# Binder edits against a winged helix DNA-binding protein

The target is a winged helix DNA-binding protein from an Acidimicrobiaceae bacterium.

Target sequence: MADVDEIDRRLWEAFTDSSRMVTRHVDRELRAELDVISDDVVILEGVLAAHPDGARMSDLAHRLAAEPRHATYRIARLEERGLIARQADTDDGRVTRVHVTADTGAFFALCRARLDELIALYLTDLVPFGGRRDLVDLLTGVVDGYRHHFATPASDHPDTKEHP

Starting minibinder sequence: TLELGGVTIEVKPLPGGVEVTVPPEEVKKAIKAVLEEYRKSKGNPELFSRYAKILLELEYKRIHLAQEEEAAAKAQ

Backbone model:
């Protein structure tokens, strides 16, 4: 493995700066208009994707690529608003699953519509012509590689889908 | 049956919900159209609730389709 050099340091700085700057602006707009952050939109999508069975808390944390305590906190906030509901799993009462409510679909649609506008404004209009597919592939490769080699999500259930 | 934004959305009432039929390639367009009507319906609780049920089913369909596309791309 090569030593970290100047281009590697610049890569790290560009990656972290761009992510932080974009997310900060996107979350500011979402918070002002919908009282959510982008992480909440990821959670709502994960819960909808697991309908009708419901999403395990560990799966939502994994989808969010964040600390389990952060995911738990955001889920609790969304539940307080009636946008999702936590329930014990019908097959294993020790497992908590997160389900849709009557409002989940419509609220997600509102969030998604606004998020798409914000992505265009704060991210994709800044990406050079023709580079978007390559950037998606490269960044997705980083996420997948990390999940394969390093990350094991903390969960209420130790059985997880991915291991390095 | 809804005709919105150039999309025909078949809606069948069910206990506690709805069944929605839309061509897969029209699902995103249907969501945009129904969401616009949902926003306009804020002052009418029955209509607001109806569109919320339709949006739930449409978002489920959209997410399911996106998962299938992602799975196919990774199999490459």
């Amino acid at each position: 493995m090569a030593d970290v050099d100047e281009i590697d340091r610049r890569l790290w700085e560009a990656f972290t700066d761009s992510s932080r700057m974009v997310t900060r602006h996107v979350d500011r707009e979402l918070r002002a208009e919908l009282d959510v952050i982008s992480d909440d939109v990821v959670i709502l999508e994960g819960v909808l994707a697991a309908h009708p069975d419901g999403a395990r808390m560990s799966d939502l944390a994994h989808r969010l690529a964040a600390e389990p305590r952060h995911a738990t906190y955001r889920i609790a906030r969304l539940e307080e608003r009636g946008l999702i509901a936590r329930q014990a799993d019908t097959d294993d009462g020790r497992v908590t699953r997160v389900h849709v409510t009557a409002d989940t679909g419509a609220f997600f649609a509102l969030c998604r519509a606004r998020l798409d506008e914000l992505i265009a404004l704060y991210l994709t209009d800044l990406v050079p012509f023709g580079g978007r597919r390559d950037l998606v592939d490269l960044l997705t490769g980083v996420v997948d590689g990390y999940r394969h080699h390093f990350a094991t999500p903390a969960s209420d259930h130790p059985d997880t889908k991915e291991h390095p | 049956t809804l005709e919105l934004g150039g999309v025909t959305i078949e809606v069948k009432p069910l206990p506690g919900g709805v069944e929605v039929t839309v061509p897969p390639e029209e699902v995103k367009k249907a969501i945009k159209a129904v969401l616009e009507e949902y926003r306009k319906s804020k002052g009418n609780p029955e209509l607001f609730s109806r569109y919320a049920k339709i949006l739930l089913e449409l978002e489920y369909k959209r997410i399911h389709l996106a998962q299938e596309e992602e799975a196919a791309a990774k199999a490459q």

Nothing here is measured: structures and binding effects alike are computational predictions.

## 1. Leu56→Ile/Lys74→Tyr

The predicted effect of Leu56→Ile/Lys74→Tyr on binding is essentially null. In the binder's second helix, Leu56 packs against target Val100 and Gly105; isoleucine keeps Val100 and exchanges Gly105 for His51. Position 74 only grazes the target, at Asp144 before and Asp137 after.

Elsewhere, binder Leu35 gains target Ala106, Leu55 gains target Gly105, and Glu57 forms a hydrogen bond to target His51, while binder Arg39 loses target Leu110. Contacts seem to be redistributed without net benefit, and the starting sequence remains the working design.

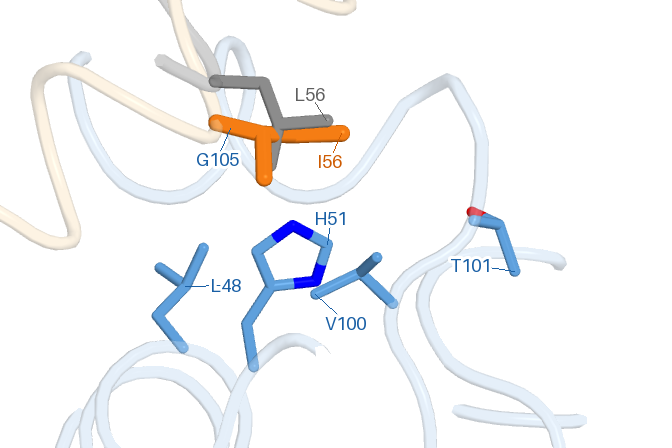
Leu56→Ile near target His51, Val100 and Gly105, with the old side chain in gray, the new one in orange and target residues in blue. Dashes in these pictures mark polar contacts in a single prediction; the description keeps to bonds found in a majority of the models.

## 2. Glu59→Ile

For the Glu59→Ile variant, the modelled interface binds worse. Glu59, in the second helix, lies against target Phe108 and Ala109, whereas isoleucine reaches only Phe108. Binder Tyr60 gains a hydrogen bond to target His51, but Leu56 loses target Val100, and both the Arg62 salt bridge and the Ile63 packing with target Glu45 disappear. A side chain that branches close to the backbone may seat the helix differently, even among nonpolar neighbors. Glu59 stays.

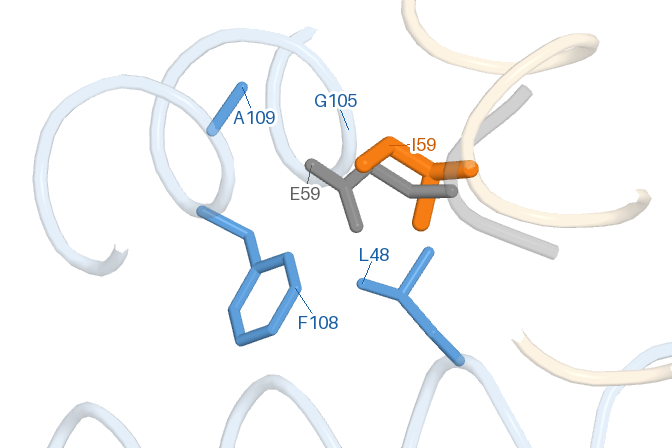
Glu59→Ile beside target Phe108 and Ala109.

## 3. Arg39→Trp/Arg62→Ala

The predicted binding outcome for Arg39→Trp/Arg62→Ala, relative to the working design, is a large loss. Arg39, in the first helix, ordinarily rests on target Leu110. Arg62, in the second, forms a salt bridge with target Glu45, although it also lies near the like charge of target Arg112. The variant has no reliable placement on the target, so its contacts cannot be read. The bulky indole, the removed charge or both could be responsible, and neither edit is kept.

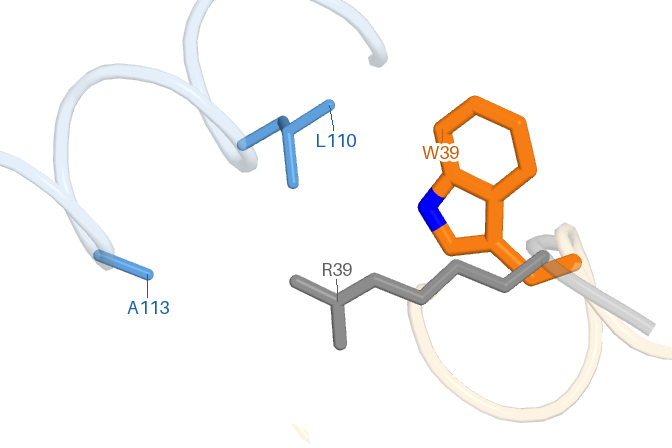
Arg39→Trp near target Leu110 and Ala113.

## 4. Glu59→Trp

As for Glu59→Trp, the binder is expected to bind far worse, and the model finds no convincing arrangement of the complex. Tryptophan might appear a natural partner for target Phe108, but its rigid double ring probably needs more room than glutamate occupies against Phe108 and Ala109. The edit is set aside.

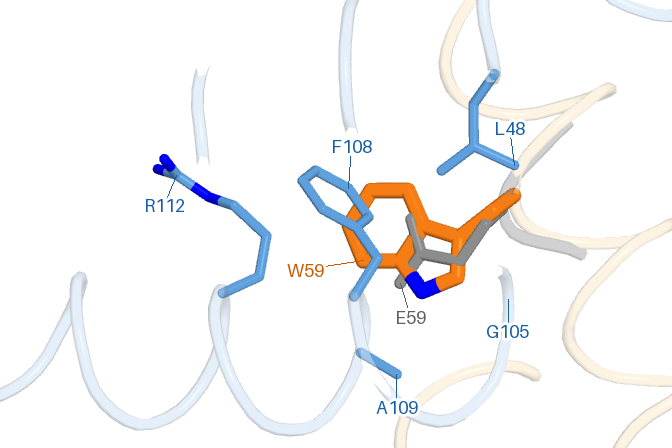
Glu59→Trp among target Phe108, Ala109 and Arg112.

## 5. Tyr38→Thr

The computed reading on Tyr38→Thr is a probable large loss of affinity. Tyr38 extends from the first helix to cover target Ala106; with threonine, the binder's position becomes uncertain. An alanine offers little surface, so its partner must supply the reach. Threonine is presumably too short, and it is also a modest helix former. Tyr38 is retained.

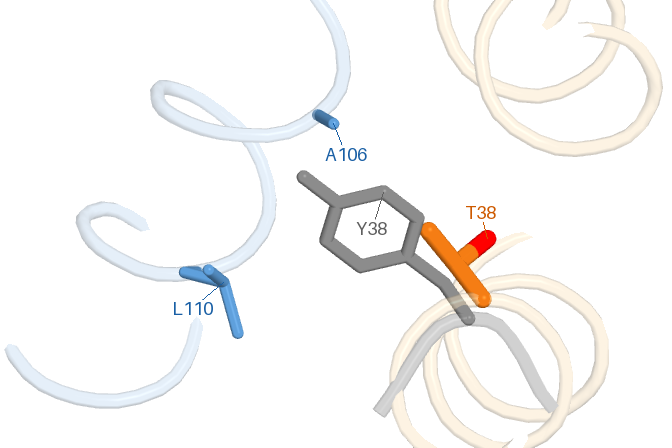
Tyr38→Thr near target Ala106 and Leu110.

## 6. Glu59→Arg

The predicted effect of Glu59→Arg on binding is strongly unfavorable. No dependable complex emerges to compare with the packing of Glu59 on target Phe108 and Ala109. Reversing the charge near target Arg112 and the binder's own Arg62 plausibly adds repulsion. Since isoleucine and tryptophan also fare poorly, the site seems to suit glutamate's combination of a slender stem and an acidic tip, and Glu59 stays.

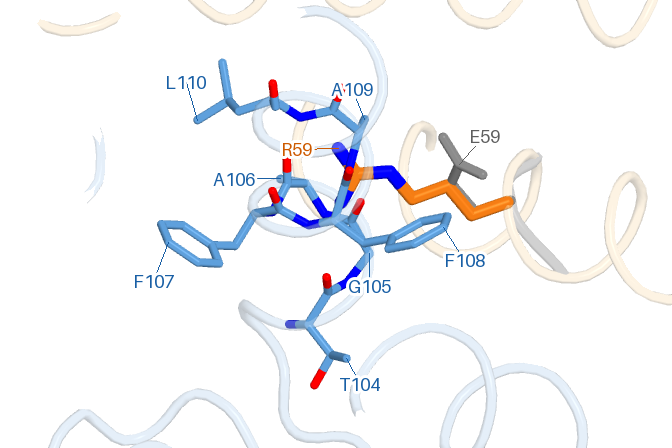
Glu59→Arg laid onto the earlier design's pose, beside target Phe108, Ala109 and Leu110.

## 7. Leu55→Tyr

For the Leu55→Tyr variant, predicted binding is much worse, and the docking geometry is unresolved. Leu55, in the second helix, shares target Ala106 with binder Tyr38. A longer, flatter side chain with a polar hydroxyl may not fit where both binder helices converge on one small residue. The working design keeps leucine.

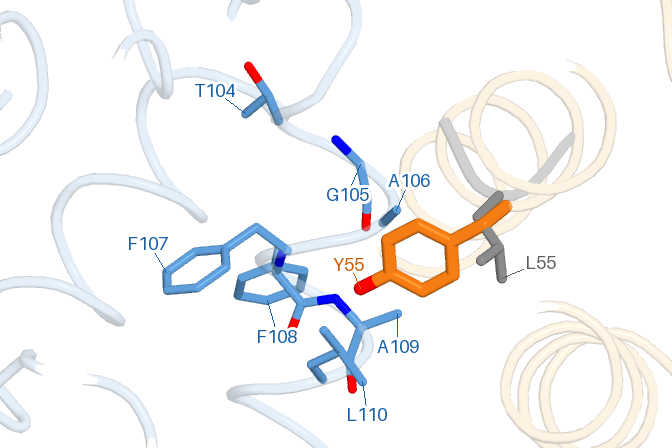
Leu55→Tyr laid onto the earlier design's pose, near target Gly105, Ala106 and Phe107.

## 8. Ala52→Leu/Arg62→Ala

The computed outcome for Ala52→Leu/Arg62→Ala, against the working design, is a large loss of binding. Ala52, in the second helix, lightly brushes target Ala102 and Ala106, and the variant cannot be placed with confidence. Leucine may crowd that spot, while alanine at 62 cannot pair with target Glu45. Arg62→Ala also appears in variant 3, but never alone, so its share is unknown. Both edits are dropped.

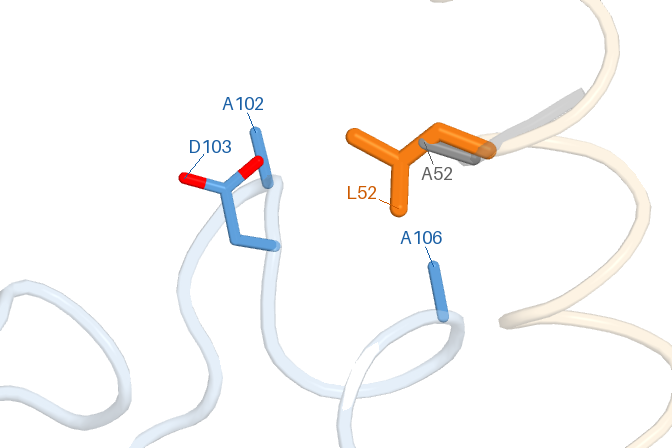
Ala52→Leu laid onto the earlier design's pose, near target Ala102, Asp103 and Ala106.

## 9. Leu35→Tyr/Gln67→Glu

As for Leu35→Tyr/Gln67→Glu, the binder is predicted to bind far worse, with no trustworthy model of the complex. Leu35, in the first helix, sits on target Ala109 and Leu110; Gln67, in the second, only skims target Ala49. The more closely packed Leu35 is the likelier source of trouble, although the added charge at 67 cannot be excluded. Neither edit goes forward.

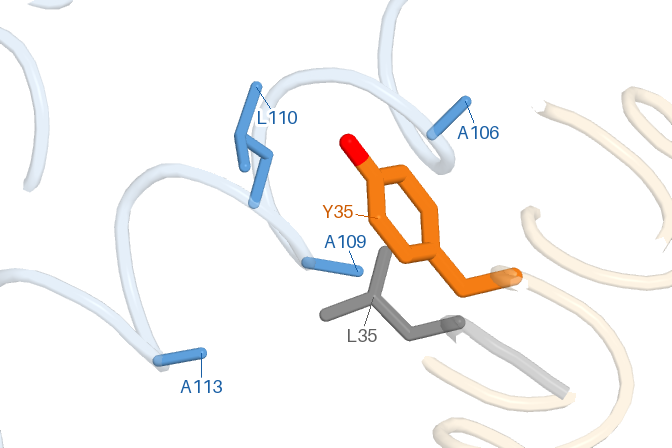
Leu35→Tyr facing target Ala106, Ala109 and Leu110.

## 10. Lys28→Glu

The computed reading on Lys28→Glu is a probable gain in affinity. Lys28, in the first helix, has no lasting contact with the target. Glutamate forms a salt bridge with target Arg112, and binder Glu59 now bridges to the same arginine. The reversal both removes a positive charge from the vicinity of Arg112 and supplies a negative one, and either could contribute. This variant becomes the working design.

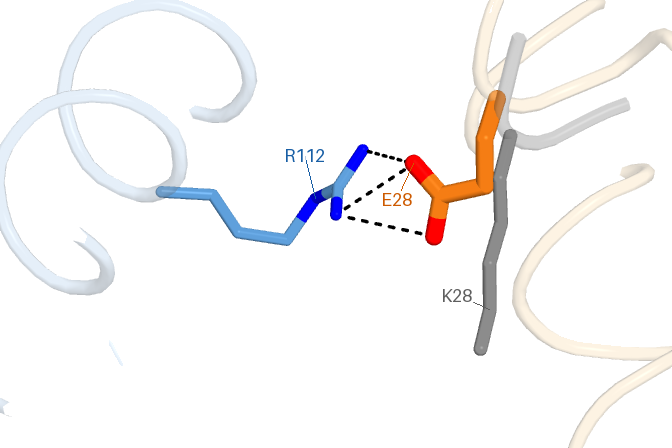
Lys28→Glu beside target Arg112.

## 11. Glu28→Phe/Ala52→Val

The predicted effect of Glu28→Phe/Ala52→Val on binding is strongly unfavorable, and the binder has no well-defined position. Phenylalanine cannot make the salt bridge to target Arg112, and valine adds branched bulk where Ala52 approaches target Ala102 and Ala106. The starting design docks without an acid at 28, which casts some suspicion on valine, but the effects are not separated. The working design is unchanged.

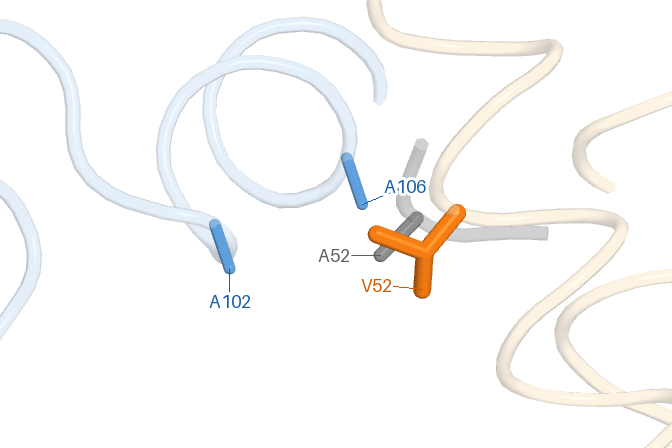
Ala52→Val near target Ala102 and Ala106.

## 12. Arg50→Tyr/Tyr60→Val

For the Arg50→Tyr/Tyr60→Val variant, the modelled interface binds better. Both positions lie in the second helix, and neither residue at 50 makes a persistent target contact. Tyr60 packs on target His51 alone, whereas valine meets both His51 and Leu48. A compact nonpolar group may settle more closely there than a long aromatic one. Position 50 could still act indirectly, so the credit belongs to the pair, and both edits enter the working design.

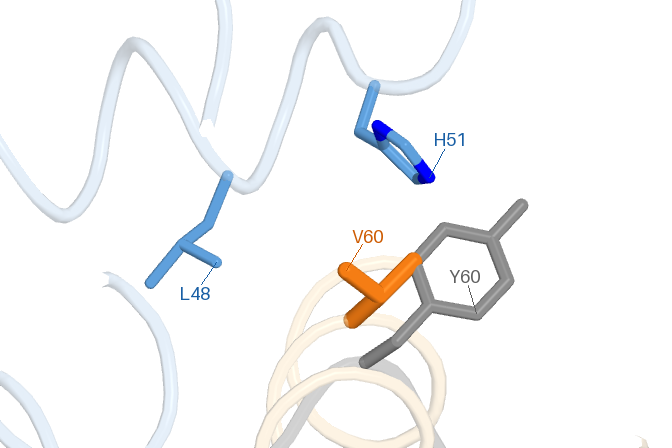
Tyr60→Val against target Leu48 and His51.

## 13. Val60→Ile

The predicted binding outcome for Val60→Ile, compared with the updated working design, is about even. Isoleucine touches the same target residues, Leu48 and His51. The site apparently accommodates one more carbon without rewarding it, and Val60 remains.

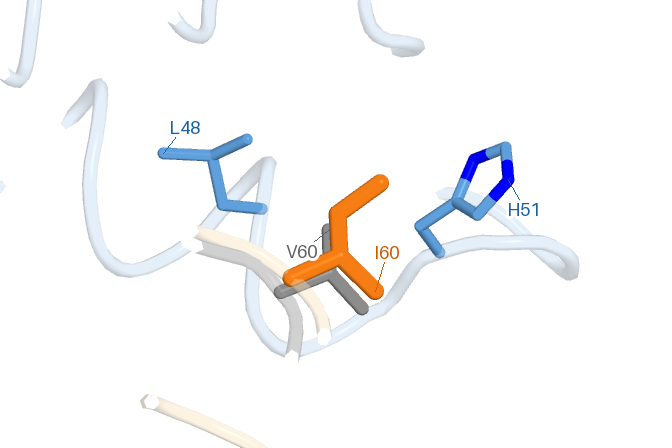
Val60→Ile against target Leu48 and His51.

## 14. Glu28→Asp

As for Glu28→Asp, the binder is expected to bind about as well as before. The shorter acid still forms the salt bridge with target Arg112, whose long, flexible side chain can presumably make up the distance. Charge seems to matter more than exact length, and Glu28 stays.

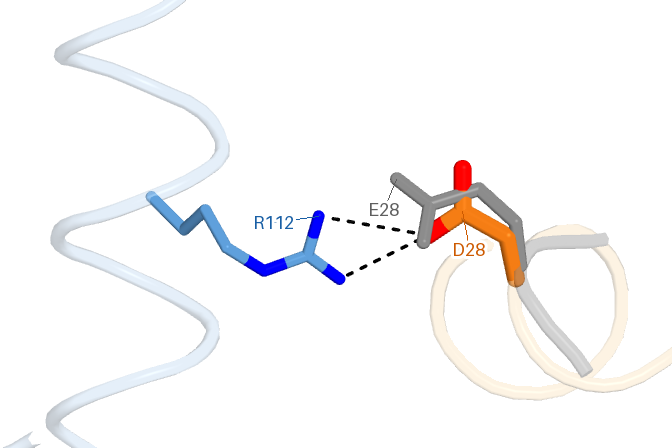
Glu28→Asp beside target Arg112.

## 15. Glu28→Asp/Leu35→Gly

The computed reading on Glu28→Asp/Leu35→Gly is a probable loss of affinity. Glycine gives up the packing of Leu35 on target Ala109 and Leu110. Binder Arg39 also loses target Leu110, and Asp28 no longer holds target Arg112.

Because Glu28→Asp alone is neutral and keeps its bridge, the loss points to Leu35→Gly. Removing a nonpolar anchor and making the backbone more flexible probably loosens the first helix along this face. The variant is not adopted.

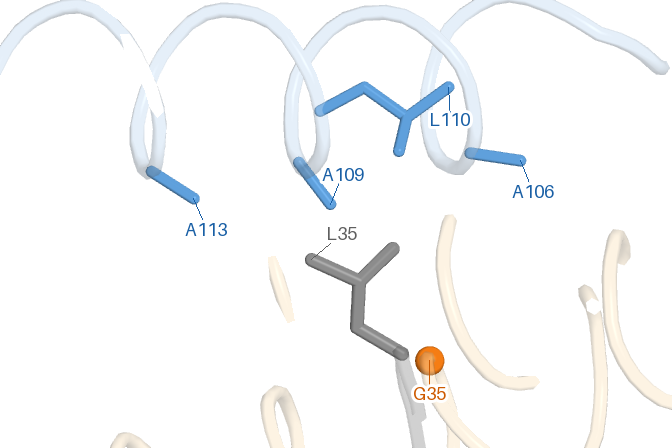
Leu35→Gly opposite target Ala109 and Leu110.

## 16. Tyr38→Trp/Leu56→His

The predicted effect of Tyr38→Trp/Leu56→His on binding is strongly unfavorable. Tryptophan keeps target Ala106 and adds Leu110, histidine retains leucine's partners Val100 and Gly105, and binder Val60 loses target His51. These changes hardly explain so large a decline. A polar imidazole against Val100 or an oversized ring at 38 may fit poorly while still touching the target. Both edits are discarded.

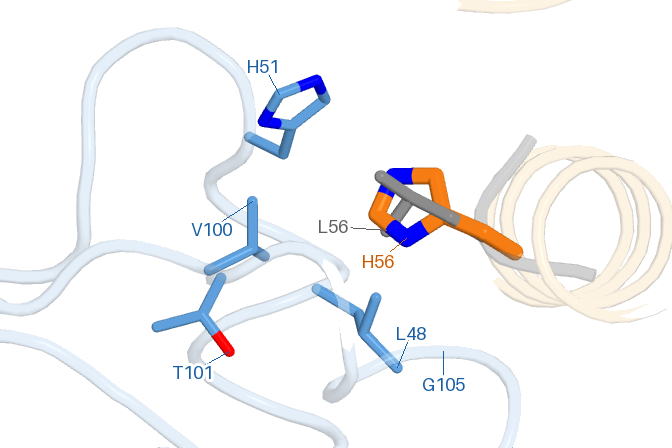
Leu56→His near target His51, Val100 and Gly105.

## 17. Arg39→Tyr/Ala52→Ser

For the Arg39→Tyr/Ala52→Ser variant, computed binding is far worse. Tyrosine rests on target Leu110 as arginine does, serine grazes target Ala102 but no longer Ala106, and binder Glu59 loses its bridge to target Arg112. The contacts give only a partial account. Every replacement at 39 or 52 accompanies a large predicted loss, but always with a second edit, so neither position is isolated. Arg39 and Ala52 stay.

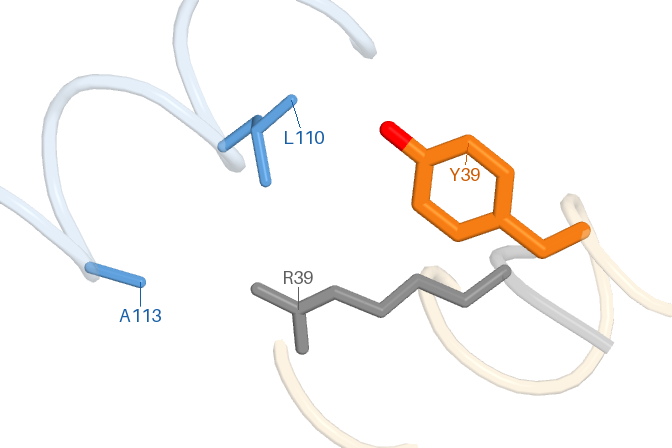
Arg39→Tyr near target Leu110 and Ala113.

## 18. Glu28→Gln/Arg62→Lys

The predicted binding outcome for Glu28→Gln/Arg62→Lys, relative to the working design, is little changed. Yet Gln28 loses the bridge to target Arg112, as does binder Glu59. Lys62 has no stable contact, whereas Arg62 bridges to target Glu45 and lies against target Arg112.

Relief of the repulsion between the two arginines may offset these losses, and neutral glutamine avoids restoring the original positive charge at 28. These salt bridges thus appear dispensable in this combination. The working design stands.

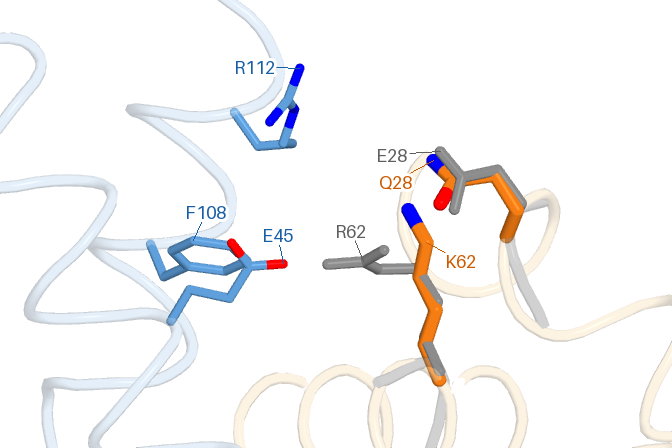
Arg62→Lys and Glu28→Gln around target Glu45, Phe108 and Arg112.

## 19. Leu56→Lys/Gln67→Asn

As for Leu56→Lys/Gln67→Asn, the binder is predicted to bind worse. Lysine keeps target Gly105 and gains a hydrogen bond to target His51, but loses Val100. Asn67 skims target Ala49 just as glutamine does. The contact changes implicate position 56, where a hydrogen bond may not repay lost nonpolar packing, although the edits are not tested apart. Neither is kept.

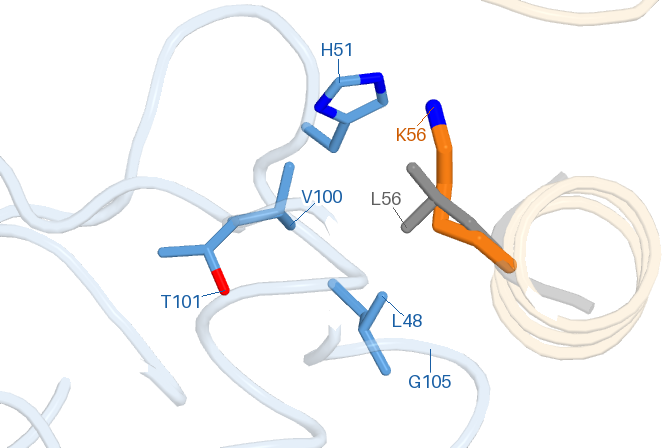
Leu56→Lys near target His51, Val100 and Gly105.

## The resulting design

The best design is variant 12, which carries Lys28→Glu/Arg50→Tyr/Tyr60→Val. It is predicted to bind far better than the starting design, and its interface is modelled with confidence.

Final sequence: TLELGGVTIEVKPLPGGVEVTVPPEEVEKAIKAVLEEYRKSKGNPELFSYYAKILLELEVKRIHLAQEEEAAAKAQ

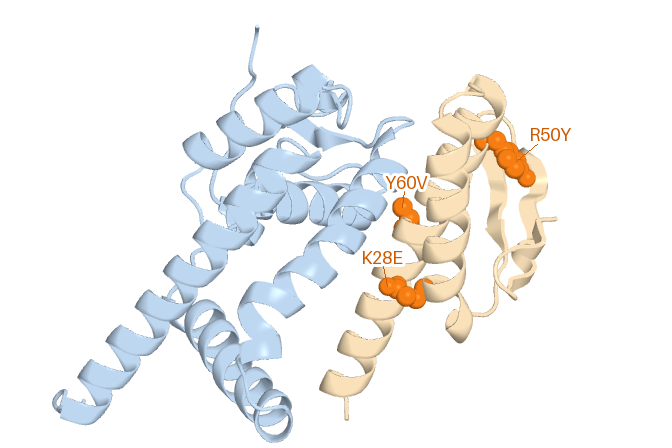
The final complex, with the target in pale blue, the binder in pale orange and side chains that differ from the start as orange spheres.

## What this target wants from a binder

The predictions favor closely fitted packing on the target helix bearing Ala106, Ala109 and Leu110. Binder Tyr38 and Leu55 cover Ala106, Leu35 covers Ala109 and Leu110, and Arg39 rests on Leu110. Single edits support a large ring at 38 and leucine over tyrosine at 55, and position 35 appears to need its nonpolar side chain. Keeping Arg39 and a small Ala52 is prudent, though that evidence comes only from paired edits.

Toward the target's loops, the models favor aliphatic residues: leucine or isoleucine at 56 against Val100, and valine or isoleucine at 60 against His51 and the helical Leu48. Binder Ile63 packs on target Glu45, Leu48 and Ala49, and His64 hydrogen-bonds to the backbone of Ala49; neither binder position is varied here.

Near target Arg112, the predictions favor glutamate at 59, where it also packs on target Phe108 and Ala109, and either acid at 28. Arg62 pairs with target Glu45, though lysine is tolerated there alongside Gln28. The changes to avoid are positive charge at 28 or 59, branched or bulky hydrophobes at 59, and truncation at 35 or 38. Polar residues at 56 and alanine at 62 also warrant caution, as each appears only in paired edits with poorer predicted binding.